The target is an AlpA family transcriptional regulator from Enterobacterales.

Target sequence: MRELRDDSLIDMKFMMEDAGFTAKYFYSQINAGNLPKPIKYGRSSRWMYADYQNWKLSFLPDLKKAS

Starting nanobody, numbered sequentially rather than by an antibody scheme: QVQLQESGGGLVQPGGSLRLSCAASGFTFSDGNMYWVRQAPEKGLEWVSTIFKDESILYYKDSVKGRFTVSRDNAKNTLYLQMNSLKPEDAAQYYCAREDHSSKDKPPQLYRGQGTQVTVSS

A model of the two together, with the target as the first chain:
């Protein structure tokens, strides 16, 4: 059993597998300002899981329309 | 057609417990992640918990970790949230949710049910 937390660090492969998009798509989202820039660990790029989740939430209009 | 229906909410005293259920139909339940989200007027909308399709990966919001347990029964197409040690700040409308990745050219869509109300008061 693996547990993710808000401050868990994830990589591009995780996001590609979870969301079903390409690395190119995610970089376009970073360039557009929709997903924050990665944290650099040397040559490696990481994102906080909370930032990735907020990205998902920003594109889920059914939740934004809760009345 | 995706259908999600939450149940199990109610009024409970602080420290009490509730078990939420989410009945799902109209899609292959086992093929994706399932989510619990909640909405309270003063707190806004927030993620509560996620159980991934392989069930070996879980997420809990830090403020509920150790008190809430998410589970799924793929044979019954049902998602559960066991809520223990409930606090007034947990009071909210709780929704189960499922994302749909049917198109790679569009953002993911999230579907939710009508929700179930959890009220915590002495």
């Amino acid at each position: 059993m693996r547990e993710l937390r808000d401050d868990s660090l994830i990589d591009m492969k995780f996001m590609m597998e979870d969301a079903g998009f390409t690395a190119k798509y995610f970089y376009s989202q970073i360039n557009a300002g929709n997903l924050p820039k990665p944290i650099k660990y040397g040559r490696s790029s990481r994102w906080m899981y909370a930032d990735y989740q907020n990205w998902k939430l920003s594109f889920l209009p059914d939740l934004k329309k809760a009345s | 057609q995706v259908q999600l229906q939450e149940s199990g909410g109610g009024l409970v005293q602080p420290g009490g417990s509730l078990r939420l259920s989410c009945a799902a139909s109209g899609f292959t339940f086992s093929d994706g992640n399932m989510y619990w989200v909640r909405q309270a007027p003063e707190k806004g909308l927030e993620w509560v918990s996620t159980i991934f399709k392989d069930e070996s990966i879980l997420y809990y919001k830090d403020s509920v970790k150790g008190r809430f347990t998410v589970s799924r029964d793929n044979a019954k197409n049902t998602l559960y949230l066991q809520m223990n040690s409930l606090k007034p700040e947990d009071a909210a409308q709780y929704y189960c949710a499922r994302e749909d990745h049917s198109s790679k050219d569009k953002p993911p869509q999230l579907y939710r049910g009508q929700g179930t109300q959890v009220t915590v008061s002495s």

All structures and binding effects described here are computed predictions, and none has been measured.

The first design, N33R+P108A+L110V, ranks far worse than the starting nanobody. Originally, binder N33 in CDR1 hydrogen-bonds to target D18, while in CDR3, P108 rests on target F21 and L110 on target L60 and L63. The variant cannot be placed reliably on the target, so no new contacts are available to explain the loss. The start remains the running best.

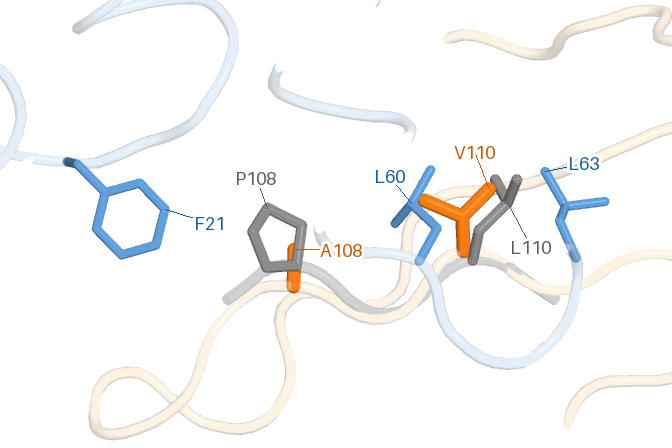
L110V and P108A are overlaid on the earlier pose, with old side chains in gray, new ones in orange and target F21, L60 and L63 in blue. Each close-up shows one of several predicted models, with close polar atoms joined by dashes; the text goes by what most predictions agree on, which may be fewer bonds.

P108L alone is predicted to be helpful. Where the proline touches only target F21, the leucine reaches both F21 and F59. The longer aliphatic side chain probably buries more of the nonpolar surface offered by these aromatic rings. This design becomes the running best.

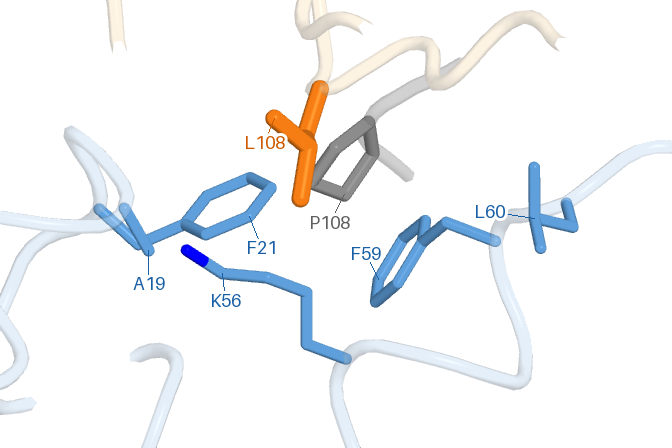
P108L is shown with target A19, F21, K56, F59 and L60.

S56W+Y59W+L108F ranks about level with the running best and is not retained. In CDR2, W56 forms a backbone hydrogen bond with target R2, and W59 keeps the hydrogen bond to target D6 but stops packing against it. Binder F108 adds target A19 and K56 to its contacts, while binder E99 loses its salt bridge to K56. Gains and losses may cancel.

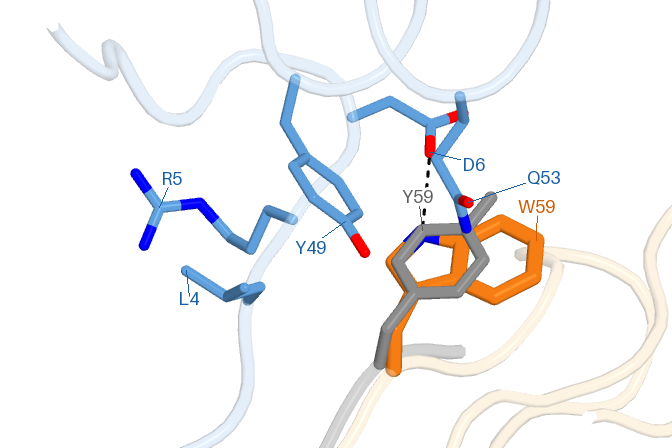
Y59W is shown among target L4, R5, D6, Y49 and Q53.

With A97R+E99Y+L110M, all in CDR3, predicted affinity is lower. Binder R97 only grazes the target, as the alanine does. Y99 trades the salt bridge with target K56 for packing on K56 and L60, and M110 merely brushes target L63, whereas the leucine lies against K56, F59 and L60. Lost nonpolar packing may contribute, though no mutation is isolated, and all three are discarded.

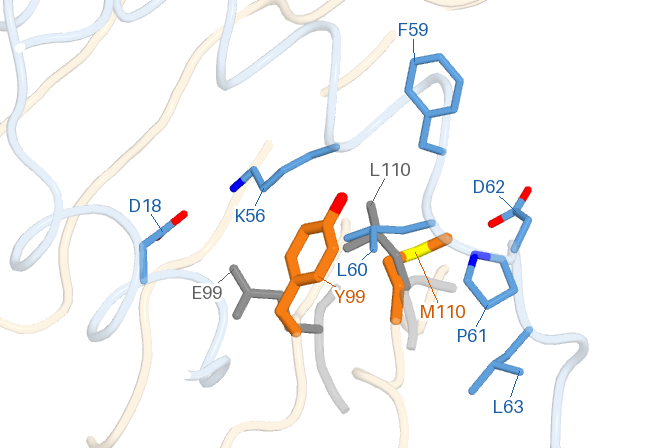
L110M and E99Y appear near target D18, K56, F59, L60 and L63.

F52W is predicted to be harmless, but brings no gain. The phenylalanine in CDR2 contacts target L4 and F14, and the tryptophan contacts F14 and D18 instead, while binder L45 loses touch with target L63. The larger ring seems to exchange one contact for another, and the running best is unchanged.

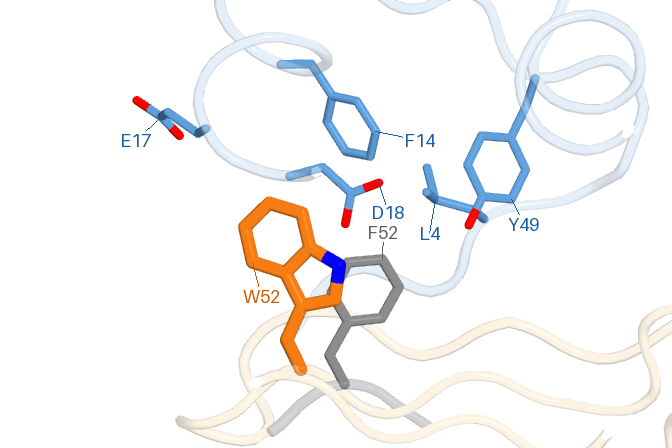
F52W is shown beside target L4, F14, E17, D18 and Y49.

F52W+E99L+L110V is predicted to bind better. W52 now covers target F14, E17 and D18, and V110 keeps only target L60 of the leucine's partners. E99L gives up the salt bridge to target K56 but replaces a negative charge beside target D18 with a packing contact, and binder Y35 moves its hydrogen bond from K56 to D18. Since F52W alone is neutral, the gain appears to need at least one of the other mutations, plausibly through relief of charge repulsion. All three are carried forward.

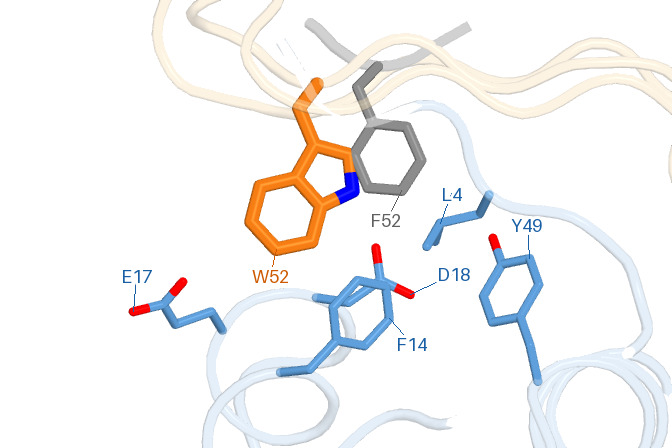
F52W is drawn with target F14, E17 and D18, together with L4 and Y49.

Predicted binding is much weaker for N33F+W52V+L58E, which yields no dependable pose and is dropped. In the running best, N33 and W52 both engage target D18, and L58 lies on target M1 while pairing its backbone with R2 and L4. Phenylalanine cannot supply the asparagine's hydrogen bond, valine covers far less surface than tryptophan, and glutamate brings charge to a nonpolar contact. Any of these could be responsible.

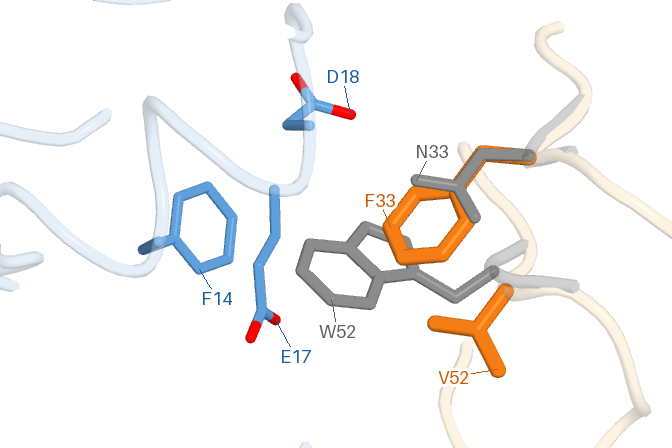
N33F and W52V are superimposed on the earlier pose beside target F14, E17 and D18.

S56Q+Y59L+L99Y ranks far worse than the running best. Position 56 loses its backbone hydrogen bond to target R2, and L59 keeps target L4 and Y49 but loses R5 and D6. Y99 engages target K56 in place of D18. The nanobody shifts, with N33 and Y35 bonding to the target backbone instead of the D18 side chain, and framework W47 losing its bond to the backbone of target Q53. Weakened anchoring by CDR2 may underlie the movement.

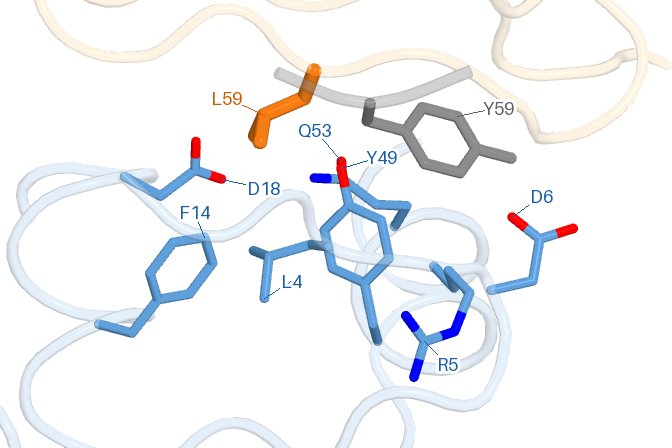
Y59L is shown with surrounding target residues, including L4, R5, D6 and Y49.

N33R+S56F+I57Y is predicted to be very harmful. The original residues provide a hydrogen bond to target D18, a backbone bond to target R2 and packing on target L4 and F14, respectively. Three bulkier side chains may crowd these sites, but the modelled complex is too uncertain to show this. None is kept.

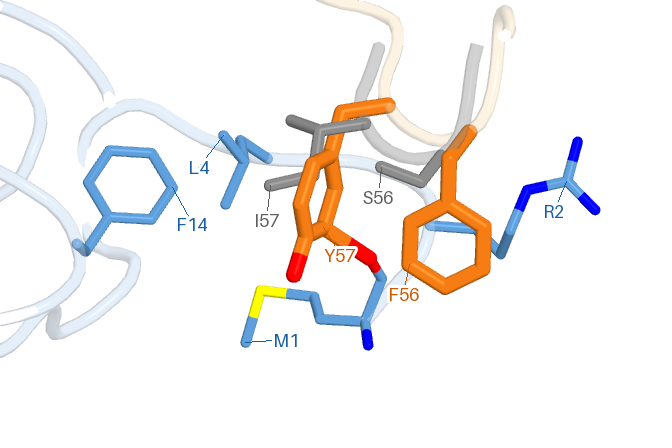
I57Y and S56F are shown with target M1, R2, L4 and F14.

For Y59D alone, predicted affinity is far lower. The tyrosine spans target L4, R5, D6 and Y49 and hydrogen-bonds to D6, whereas the aspartate touches and bonds only to Y49. The pose shifts, disturbing binder N33, Y35 and W47 just as in the design containing Y59L. This single mutation suggests that the large ring and its bond to D6 hold the nanobody in register, a role poorly suited to a short acid near another acid. The tyrosine stays.

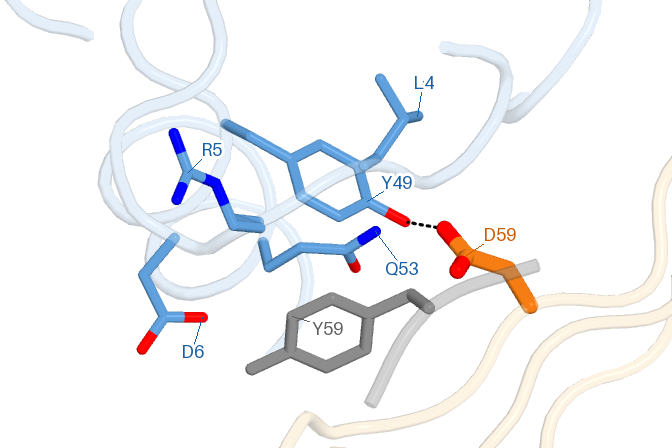
Y59D is drawn among target L4, R5, D6, Y49 and Q53.

D100S+S102G+P107M ranks better and becomes the running best. M107 settles against target F59, whereas the proline only skims target F21. Positions 100 and 102 make no lasting contact before or after, yet binder H101 moves from target A19 to G20 and F21, and the backbone of binder K106 gains a hydrogen bond to target Y25. CDR3 may fit better as a whole, so the methionine cannot take sole credit.

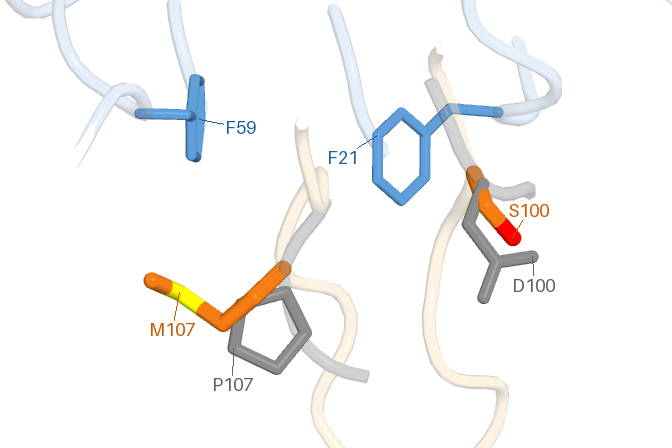
P107M and D100S appear with target F21 and F59.

N33Y+W52I+V110I is predicted to bind far worse and is set aside. It alters the hydrogen-bond partner of target D18, the ring covering target F14, E17 and D18, and the valine resting on target F59 and L60. No trustworthy pose emerges, so disruption around D18 is only a possible explanation.

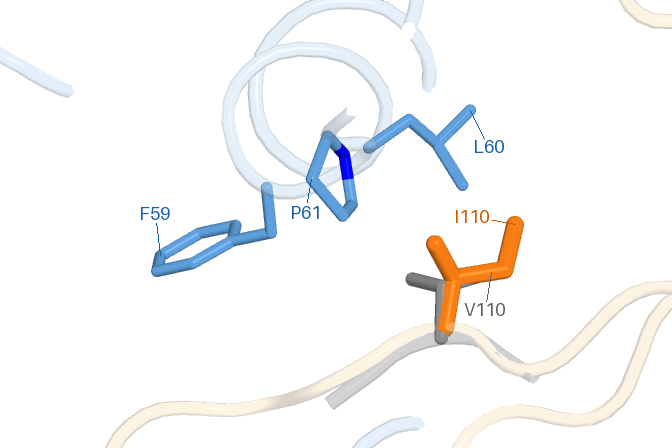
V110I is laid onto the earlier pose next to target F59, L60 and P61.

With N33H+H101G+Q109R, predicted binding is stronger. In place of the asparagine's bond to target D18, H33 hydrogen-bonds to the side chain and backbone of target E17 and packs against both acids. G101 gives up contacts with target G20 and F21 for a backbone bond to A19, while position 109 still has no stable partner. Binder Y35 and W52 also gain hydrogen bonds to D18. A richer polar network around the acidic pair probably helps, and the three mutations join the running best together.

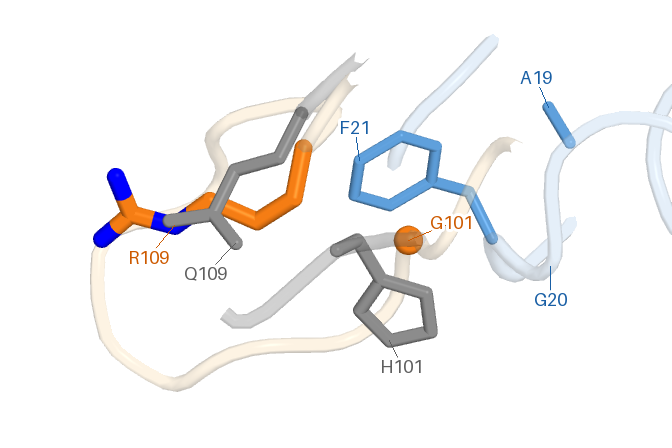
H101G and Q109R are shown with target A19, G20 and F21.

S56E+Y59W+M107F ranks far worse. E56 and W59 preserve the hydrogen bonds to target R2 and D6, but F107 loses the methionine's contact with target F59. Elsewhere, binder L58 and K65 lose their packing and salt bridge with target E3, and Y35 no longer packs against target D18. Because Y59W also occurs in a neutral design, suspicion falls more on F107 or the added charge at 56, although neither is tested alone.

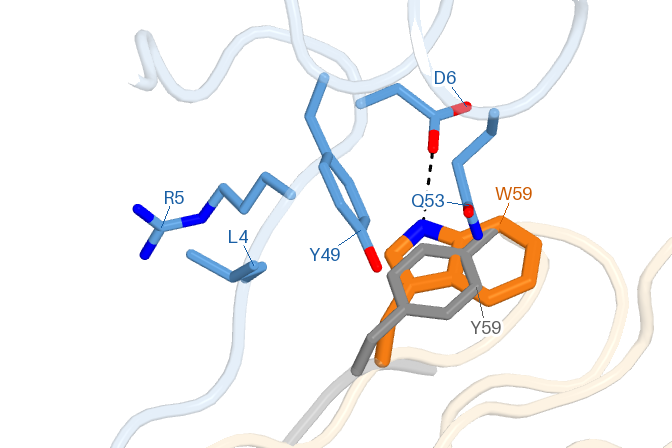
Y59W is drawn beside target L4, R5, D6, Y49 and Q53.

Predicted affinity is much lower with I57Y+Y59K+G102M, for which the binding arrangement is unresolved. In the running best, I57 fits against target R2, L4 and F14, Y59 against target L4, D6 and Y49, and G102 hardly reaches target F21. Changing both side chains around L4 may undo the fit of CDR2, and the design is not adopted.

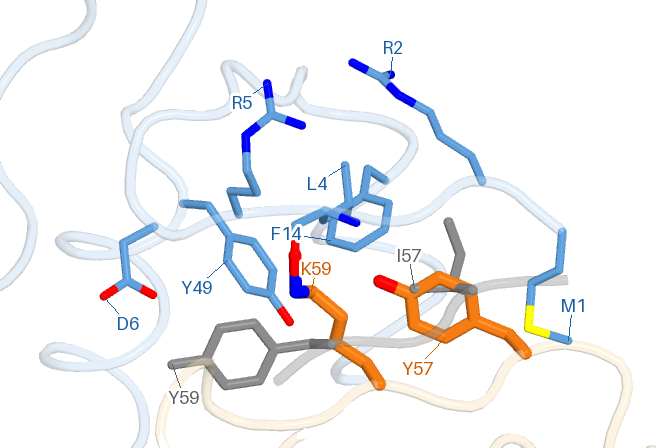
Y59K and I57Y appear with target residues including R2, L4, D6, F14 and Y49.

L108I is predicted to be harmful. The isoleucine keeps target F21 and F59 and adds W55, but loses the leucine's contacts with A19 and K56, and binder Y35 stops packing on target D18. As the two side chains are isomers, the difference probably lies in shape, with branching next to the backbone fitting less well. The leucine is retained.

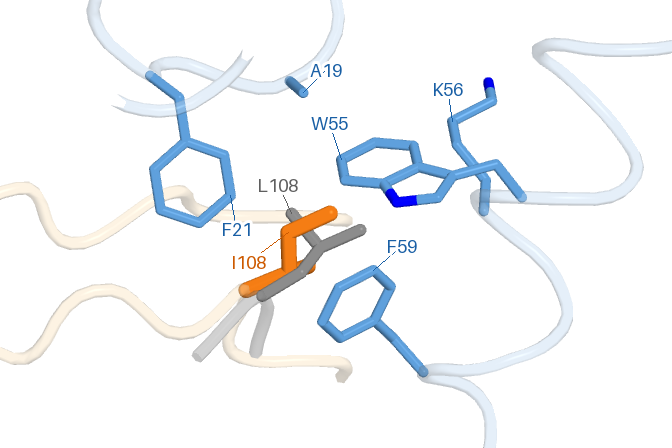
L108I is shown among target A19, F21, W55, K56 and F59.

The best design overall carries N33H+F52W+E99L+D100S+H101G+S102G+P107M+P108L+Q109R+L110V. It ranks far better than the start, and its interface is predicted with confidence.

Final sequence: QVQLQESGGGLVQPGGSLRLSCAASGFTFSDGHMYWVRQAPEKGLEWVSTIWKDESILYYKDSVKGRFTVSRDNAKNTLYLQMNSLKPEDAAQYYCARLSGGSKDKMLRVYRGQGTQVTVSS

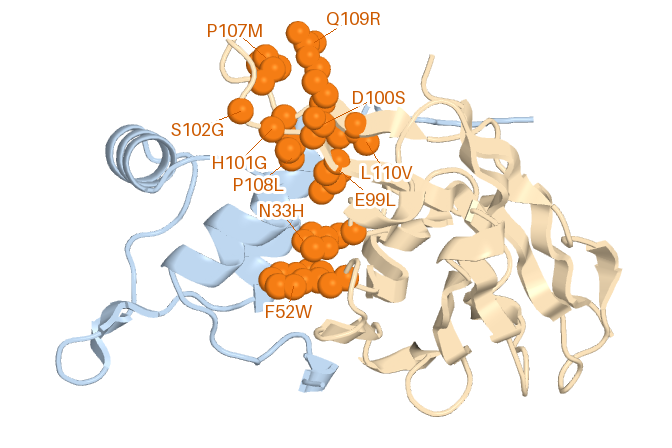
The whole final complex is shown with the target in pale blue, the binder in pale orange and side chains that differ from the start as orange spheres.

The predictions favor a binder that holds three regions of this target. Along the target's N-terminal segment, CDR2 pairs backbone to backbone through S56 and L58, with I57 against target L4 and F14 and framework K65 opposite target E3. Position 59 is best served by an aromatic residue able to hydrogen-bond to target D6, with tyrosine the safest choice. Around target E17 and D18, the favored arrangement combines hydrogen-bonding rings, binder H33, Y35 and W52, with an uncharged leucine at 99. On the nonpolar surface of target F21, F59 and L60, leucine at 108 has the clearest support, accompanied by M107 and V110, while framework L45 and W47 cover the neighboring target leucines.

The predictions argue directly against aspartate at 59 and prefer leucine to either proline or isoleucine at 108. Arginine, phenylalanine or tyrosine at 33, smaller branched residues at 52, tyrosine at 57, and leucine or lysine at 59 are also best avoided, although each appears only alongside other mutations and its individual cost is unknown.